# Antibody substitutions against the Polycystin-1 PKD domain

The target is the PKD domain of human Polycystin-1: GLQVVGGGRYFPTNHTVQLQAVVRDGTNVSYSWTAWRDRGPALAGSGKGFSLTVLEAGTYHVQLRATNMLGSAWADCTMDFVEPVGWL

The starting antibody Fv, numbered sequentially along its heavy (H:) and light (L:) chains, is: VH: QVQLVQSGAEVKKPGASVKVSCKGSGYTFTYYYMHWVRQAPGQRLEWIGEITPVDGDPRYNQKFKGRVTLTVDISASTAYMELSSLRSEDTAVYYCARLNHPYGEEAIWGQGTLVTVSS VL: DVVMTQSPLSLPVTPGEPASISCRSSQSLVYSSDYSMLNWYLQKPGQSPQLLIYGASYRASGVPDRFSGSGSGTDFTLKISRVEAEDVGVYYCMQDYDLPFTFGQGTKVEIK

Here is the predicted structure of the unmutated complex.
Amino acid sequence: GLQVVGGGRYFPTNHTVQLQAVVRDGTNVSYSWTAWRDRGPALAGSGKGFSLTVLEAGTYHVQLRATNMLGSAWADCTMDFVEPVGWL
Amino acid sequence: QVQLVQSGAEVKKPGASVKVSCKGSGYTFTYYYMHWVRQAPGQRLEWIGEITPVDGDPRYNQKFKGRVTLTVDISASTAYMELSSLRSEDTAVYYCARLNHPYGEEAIWGQGTLVTVSS
Amino acid sequence: DVVMTQSPLSLPVTPGEPASISCRSSQSLVYSSDYSMLNWYLQKPGQSPQLLIYGASYRASGVPDRFSGSGSGTDFTLKISRVEAEDVGVYYCMQDYDLPFTFGQGTKVEIK
């Protein structure tokens, strides 16, 4: 199956967080990512790793599509971003 | 307001190439996939491909078998579609689009660019 | 490729009457238990397509509530409860589950 690794809670805003696609098998896999909060803008990414930096605190939904000649699979996670303590 | 503005109509001979531009405004260009879709006269819409602007990584409909190239210029907030080895069957209106994704932001389409391929 | 099949392909309607358009996909479009990756577009004469319904049943922003979508998996329906003159054009279903994204043949709706 397809999984997103690296999600969870208490990530700092204004810092880059790394997510990874993990797939059991498959060749020539193309990875496409979308992250969004509520009705805010989506943030698109590509590749097996997804670097995500957000400026606004909140709960972000992260969606991953993995595609090859046999078809597509989807996975998702959520990430809670908070403002770092002591920042201006 | 969010807007996609495409380059003007083109007339080409078979065997030539065409490059259509699509300038996005009113939104953060690098946040969203850019898609390309075409429509031949009287025919259904046909997806050409998509590109991830932040890294320029494209995905193509296999039907076009290496004839299409998608690129972006982030500093100009502009996406490009180049189609080579043109045939009369490539006569169509070509659209760029920021398509909707789950739990939905608005889909936004360019005005379309007519490409006519005639001998 | 996922094949999208619409019926009818031509739908003349009397103003004020309901209209119903069917779309079937060659494979399941289920993303989650409450979301199928099926969209409905309207292309009015001389215009770019505009999104009406996403996720089979969610109305896009600004779309009147006379438009509704239903269905899950492989069978989907768009309904217009009372057709108005501004609703003429070609309606397309489109799947965004698998690449390439694919559209139905279109249903031309006309006032007669």
């Amino acid at each position: 199956g397809l999984q997103v690794v690296g999600g969870g809670r208490y990530f700092p805003t204004n810092h880059t967080v790394q997510l990874q696609a993990v797939v059991r098998d498959g060749t020539n896999v193309s990875y496409s990512w979308t992250a969004w909060r509520d009705r805010g803008p989506a943030l698109a990414g590509s590749g097996k790793g997804f670097s995500l930096t957000v400026l606004e605190a909140g709960t972000y939904h992260v969606q991953l599509r993995a595609t090859n000649m046999l078809g597509s699979a989807w996975a998702d996670c959520t990430m809670d971003f908070v403002e770092p303590v002591g920042w201006l | 307001q969010v807007q996609l503005v495409q380059s003007g109509a083109e007339v080409k001979k078979p065997g030539a190439s065409v490059k259509v531009s699509c300038k996005g405004s009113g939104y953060t260009f690098t946040y969203y996939y850019m898609h390309w879709v075409r429509q031949a006269p009287g025919q259904r819409l046909e997806w050409i491909g998509e590109i991830t602007p932040v890294d320029g990584d494209p995905r193509y409909n296999q039907k076009f078998k290496g004839r299409v190239t998608l690129t972006v210029d982030i500093s100009a907030s502009t996406a490009y579609m180049e189609l080579s080895s043109l045939r009369s069957e490539d006569t169509a209106v070509y659209y760029c689009a920021r398509l909707n994704h789950p739990y939905g932001e608005e889909a936004i389409w360019g005005q379309g660019t007519l490409v006519t391929v005639s001998s | 490729d996922v094949v999208m099949t619409q019926s009818p392909l031509s739908l003349p309607v009397t103003p004020g009457e309901p209209a119903s358009i069917s779309c079937r996909s060659s494979q399941s479009l289920v993303y989650s238990s409450d979301y199928s990756m099926l969209n409905w577009y309207l292309q009015k004469p001389g215009q770019s397509p505009q999104l009406l319904i996403y996720g089979a049943s969610y109305r896009a922003s600004g779309v009147p509530d006379r438009f509704s979508g239903s269905g899950s998996g492989t069978d989907f329906t768009l309904k217009i409860s009372r057709v108005e003159a501004e609703d003429v054009g070609v309606y397309y279903c489109m799947q965004d589950y698998d690449l390439p994204f694919t559209f139905g043949q279109g249903t031309k709706v006309e006032i007669k």

All structures and binding outcomes here are computed predictions, with no experiment behind them.

## L:Met37Leu

Should I worry about what L:Met37Leu does to binding?

Yes, binding is predicted to worsen, so the starting design remains the current lead. L:Met37, in CDR-L1, rests against the target's Trp74. The mutant cannot be placed reliably, but shorter, branched leucine may fit that ring less well than flexible methionine.

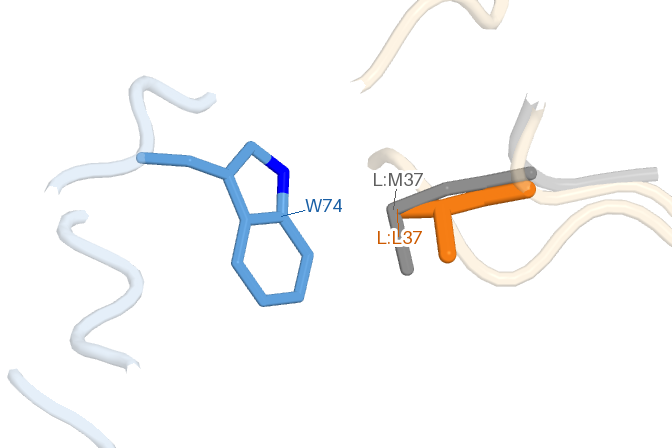
L:Met37Leu is shown with the old side chain in gray, the new one in orange and the target's Trp74 in blue. Throughout, dashed lines are the polar contacts of just the one model drawn; the description keeps to bonds found in a majority of the models.

## H:Tyr32His

Would you estimate that H:Tyr32His improves, impairs or maintains binding?

It likely maintains predicted binding, and is not kept. In CDR-H1, tyrosine lies against the target's loop residues Pro41 and Ala42, whereas the smaller histidine only grazes Ala42 and Ala44. Other contacts shift, with H:Asp55 replacing H:Thr52 as a hydrogen-bond partner of the target's Ser46. New bonds to the target's Ser30 and Ser32 may offset the lost packing.

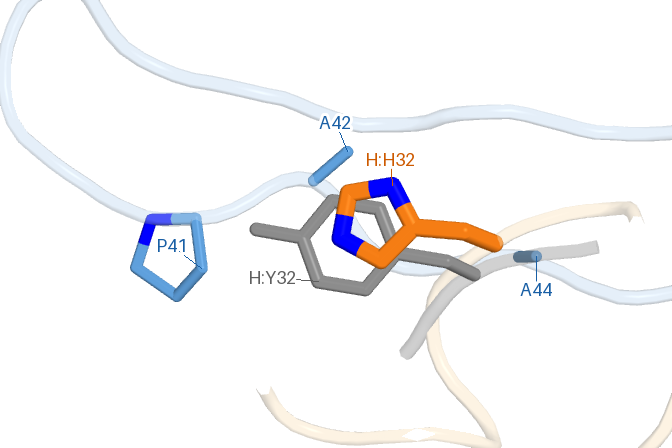
H:Tyr32His appears beside the target's Pro41, Ala42 and Ala44.

## H:Glu105Met

What does H:Glu105Met do to affinity for the target?

It lowers predicted affinity, so glutamate stays. This CDR-H3 residue skims the target from Arg39 to Ala42, and with methionine the binder's position becomes uncertain. Such faint contacts explain little, though the site may prefer a negative charge to a hydrophobic chain.

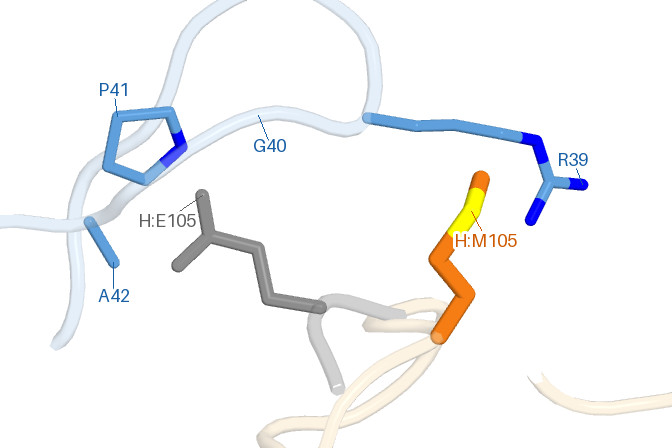
H:Glu105Met is drawn with the target's Arg39, Gly40, Pro41 and Ala42.

## L:Tyr97Phe

Is L:Tyr97Phe any cause for concern?

No, it seems to leave modelled binding alone, and the current lead stands. Either ring at this CDR-L3 position sits against the target's Trp74, and the backbone hydrogen bond to that residue persists. Elsewhere, CDR-H2 gains hydrogen bonds to the target's Ser32 and Ser46, while H:Pro102 loses its packing against the target's Gln63. The tyrosine hydroxyl appears dispensable.

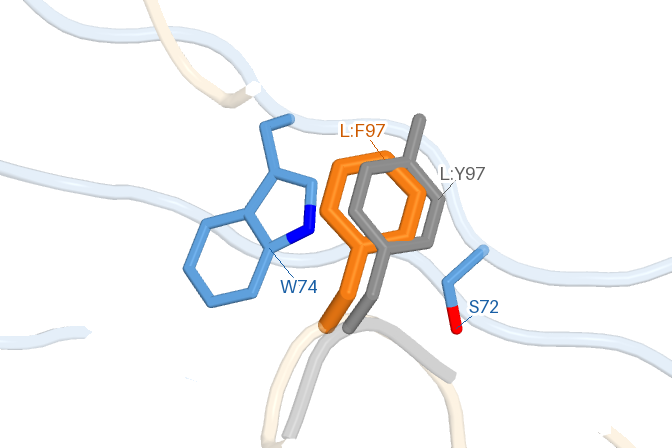
L:Tyr97Phe is shown near the target's Ser72 and Trp74.

## H:Thr52Gln

Is H:Thr52Gln likely to improve, impair or maintain binding?

It is predicted to impair binding severely, and is dropped. H:Thr52, in CDR-H2, fits against the target's Gly45 and Ser46 and hydrogen-bonds to the serine. No dependable arrangement emerges for the mutant. Glutamine can also form hydrogen bonds, but is probably too long for so close an approach to the strand.

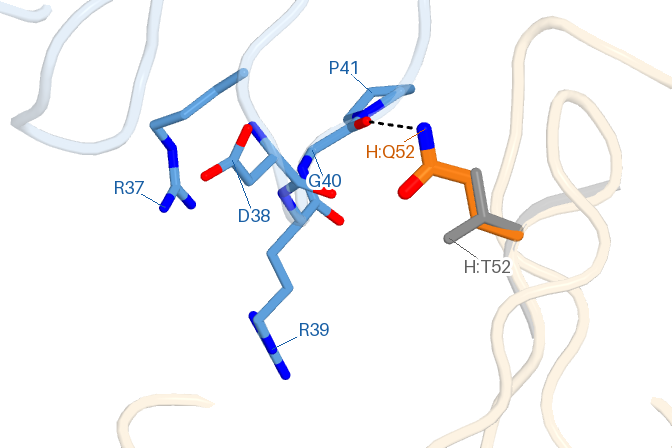
H:Thr52Gln is shown with the target's Arg37 through Pro41, the old binder overlaid on the new pose.

## L:Asp98His

How does L:Asp98His affect affinity?

Computed affinity falls, so aspartate is retained. In CDR-L3, it nestles against the target's Gly71 and Ser72, hydrogen-bonding to the serine's backbone and side chain. The mutant's contacts are uncertain, but a bulkier, mostly neutral imidazole probably cannot reproduce the bonding of a compact carboxylate.

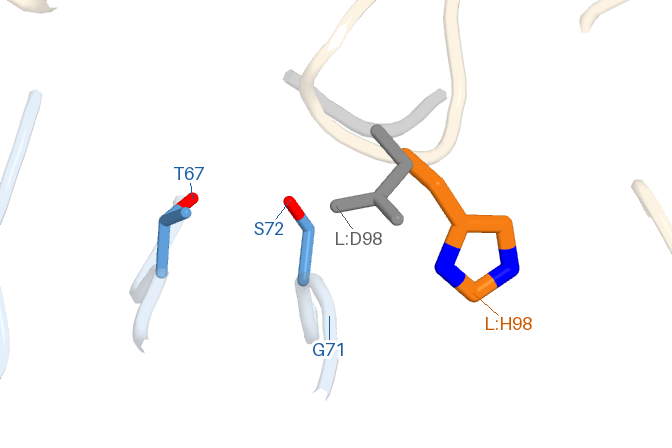
L:Asp98His appears with the target's Thr67, Gly71 and Ser72.

## L:Tyr31His

Need I worry about binding with L:Tyr31His?

Yes, it is expected to weaken, and the mutant is set aside. This CDR-L1 tyrosine leans on the target's Gln63 and Trp74 and hydrogen-bonds to Gln63 and Asp76. The mutant has no trustworthy placement, though histidine may simply be too short to span those partners.

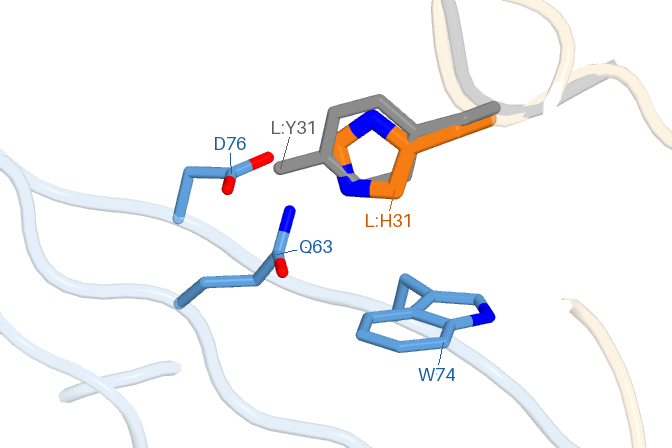
L:Tyr31His is drawn beside the target's Gln63, Trp74 and Asp76.

## H:Tyr33Phe

Would you expect H:Tyr33Phe to improve, impair or maintain binding?

It is predicted to improve binding greatly, and this mutant becomes the current lead. The CDR-H1 ring keeps its packing against the target's Ser32 and Ala44 but gives up hydrogen bonds to the backbone of Trp33 and Gly45. The contacts alone do not explain the gain. Burying a hydroxyl means stripping away its water, and here the bonds may not repay that cost.

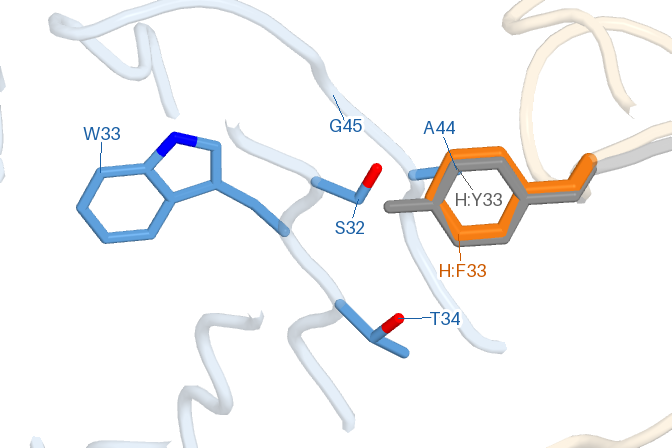
H:Tyr33Phe is shown among the target's Ser32, Trp33, Thr34, Ala44 and Gly45.

## L:Ser32Asn

What does L:Ser32Asn do to affinity?

It raises predicted affinity slightly, and joins H:Tyr33Phe in the current lead. Neither serine nor asparagine at this CDR-L1 position touches the target consistently, so direct contacts cannot account for the small gain.

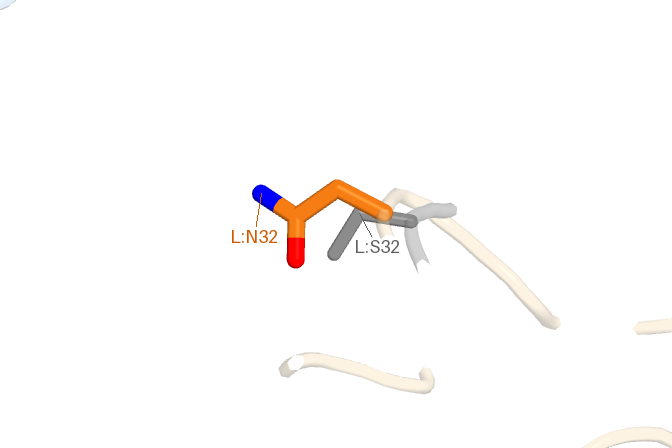
L:Ser32Asn is shown with no target residue near enough to draw.

## H:Pro53Val

Should H:Pro53Val worry me?

No, computed binding is about the same, and proline stays. Neither residue makes lasting contact with the target from this CDR-H2 position, which may explain the tolerance. In CDR-H3, H:His101 gains packing against the target's Thr34, and H:Pro102 trades the target's Trp36 for Gln63 and Trp74, with no net benefit.

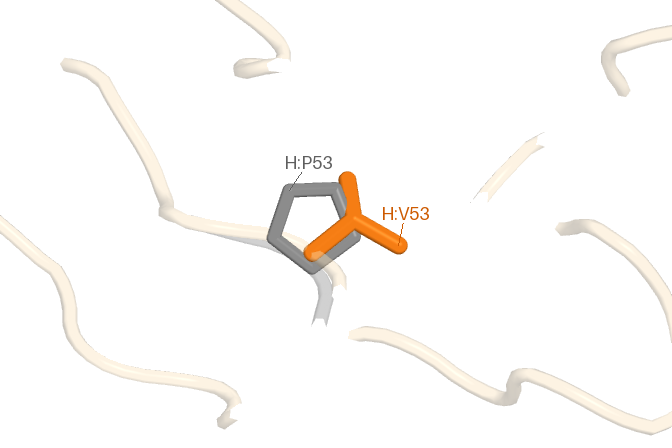
H:Pro53Val appears with no target residue in drawing range.

## H:Glu50Arg

By your estimate, does H:Glu50Arg improve, impair or maintain binding?

It sharply impairs predicted binding, and is discarded. H:Glu50, in CDR-H2, forms a salt bridge with the target's Arg65. The mutant finds no convincing way to sit on the target, plausibly because a longer, positive side chain turns that attraction into repulsion.

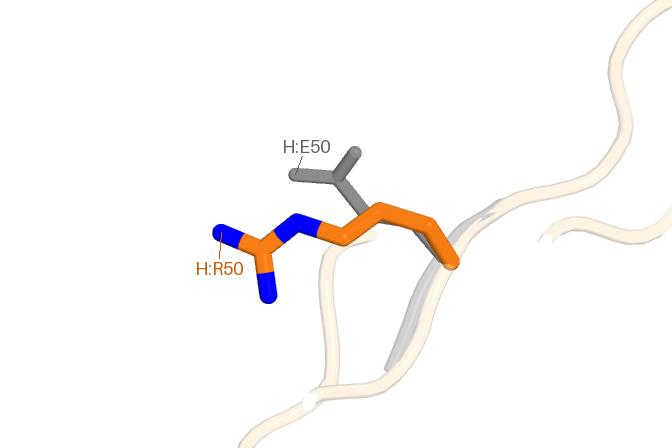
H:Glu50Arg is shown with the old binder overlaid on the new pose and no target residue close enough to draw.

## H:His101Phe

What happens to affinity with H:His101Phe?

Nothing meaningful: predicted affinity holds steady, and the current lead is unchanged. Histidine at this CDR-H3 position has no stable target partner, while phenylalanine reaches the target's Trp74. H:Pro102 also gains packing against the target's Thr34 and Gln63, and H:Tyr103 hydrogen-bonds to the backbone of the target's Gly40. Added contacts evidently do not guarantee a better prediction.

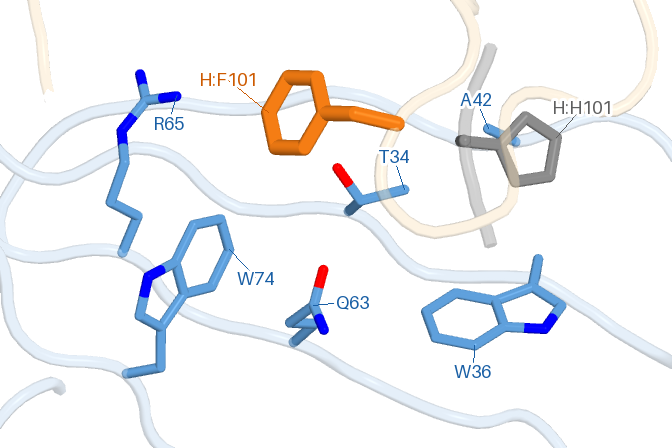
H:His101Phe is drawn with the target's Thr34, Trp36, Ala42, Gln63, Arg65 and Trp74.

## L:Tyr97Thr

Is there reason to worry about L:Tyr97Thr?

Yes, modelled binding worsens, so tyrosine remains. Threonine preserves this CDR-L3 position's backbone hydrogen bond to the target's Trp74 but loses the packing, and neighboring L:Asp98 no longer presses against the target's Gly71 and Ser72. New CDR-H3 contacts with the target's Pro41 and Ala42 do not compensate. Since phenylalanine is tolerated here, the aromatic ring seems to be what matters.

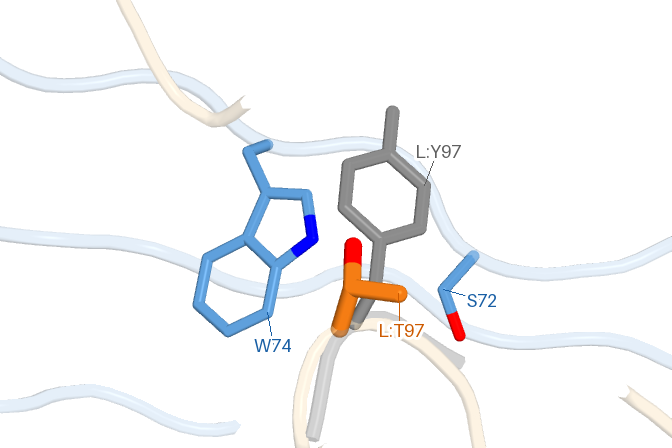
L:Tyr97Thr appears beside the target's Ser72 and Trp74.

## H:Pro102Phe

Is binding likely to improve, suffer or hold with H:Pro102Phe?

It is predicted to suffer badly, so proline is kept. In the current lead, this CDR-H3 residue lies against the target's Trp36. The mutant's placement is unreliable, but a large ring could crowd the interface, and losing proline's rigidity could unsettle the loop.

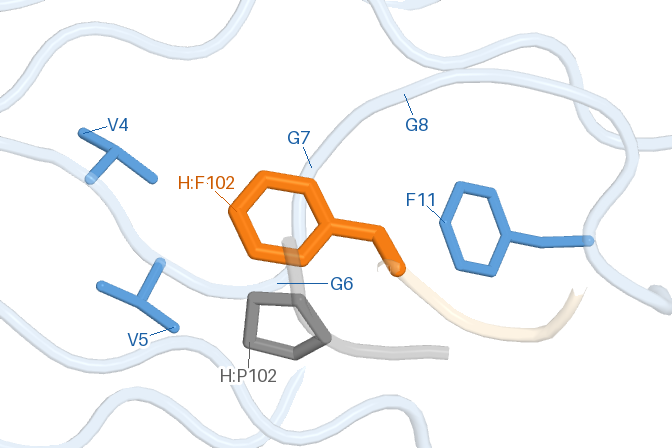
H:Pro102Phe is shown with the target's Val4 through Gly8 and Phe11, the old binder overlaid on the new pose.

## H:Glu105Asp

What does H:Glu105Asp do to the binder's affinity?

It raises predicted affinity, and the mutant becomes the current lead. Glutamate only brushes the target's Gly40, Pro41 and Ala42, and aspartate has no consistent contact at all. Elsewhere in CDR-H3, H:His101 now meets the target's Thr34 and hydrogen-bonds to its Gln63, as does the H:Pro102 backbone to Gln63. Packing is lost between H:Pro102 and the target's Trp36, and between L:Tyr31 and the target's Gln63. Given methionine's poorer result, shortening the side chain while keeping its charge may let the loop settle better.

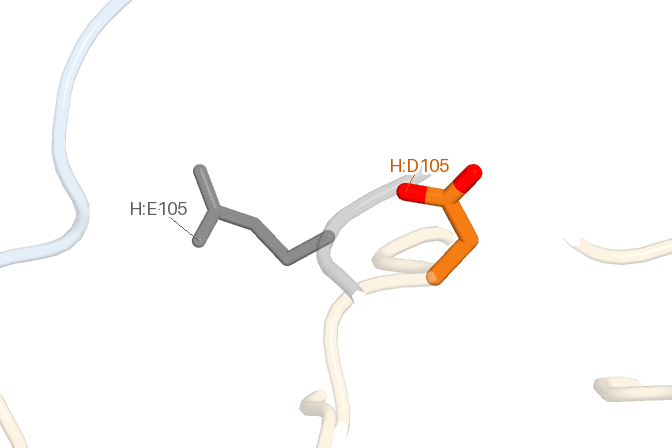
H:Glu105Asp is shown with the old binder overlaid on the new pose and no target residue within drawing range.

## The resulting design

Which design comes out best?

The one combining H:Tyr33Phe, L:Ser32Asn and H:Glu105Asp has a confidently modelled interface and is predicted to bind far better than the start.

Its sequence is: VH: QVQLVQSGAEVKKPGASVKVSCKGSGYTFTYYFMHWVRQAPGQRLEWIGEITPVDGDPRYNQKFKGRVTLTVDISASTAYMELSSLRSEDTAVYYCARLNHPYGDEAIWGQGTLVTVSS VL: DVVMTQSPLSLPVTPGEPASISCRSSQSLVYNSDYSMLNWYLQKPGQSPQLLIYGASYRASGVPDRFSGSGSGTDFTLKISRVEAEDVGVYYCMQDYDLPFTFGQGTKVEIK

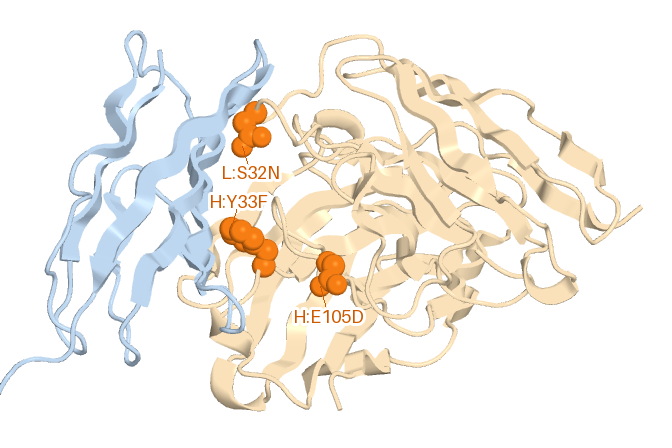
The whole complex shows the target in pale blue and the binder in pale orange, with the substituted side chains as orange spheres.

What does this target want from a binder?

The predictions favor enclosing the target's Trp74 with tyrosine at L:31, methionine at L:37 and an aromatic ring at L:97. Against the target's Ser32 and Ala44, they strongly prefer phenylalanine to tyrosine at H:33. The polar anchors are acidic H:Glu50 for the target's Arg65, small H:Thr52 for its Ser46 and compact L:Asp98 for its Ser72. In CDR-H3, they favor proline at H:102 and a short acid at H:105, with the loop bonding to the target's Gln63. H:Tyr31, H:Asp57, H:Arg59, H:Tyr103 and L:Leu99 also line the interface, though no mutant tests them.

The predictions weigh most heavily against a positive charge at H:50 and larger side chains at H:52 or H:102. They also discourage histidine at L:31 or L:98, leucine at L:37, losing the ring at L:97 and methionine at H:105.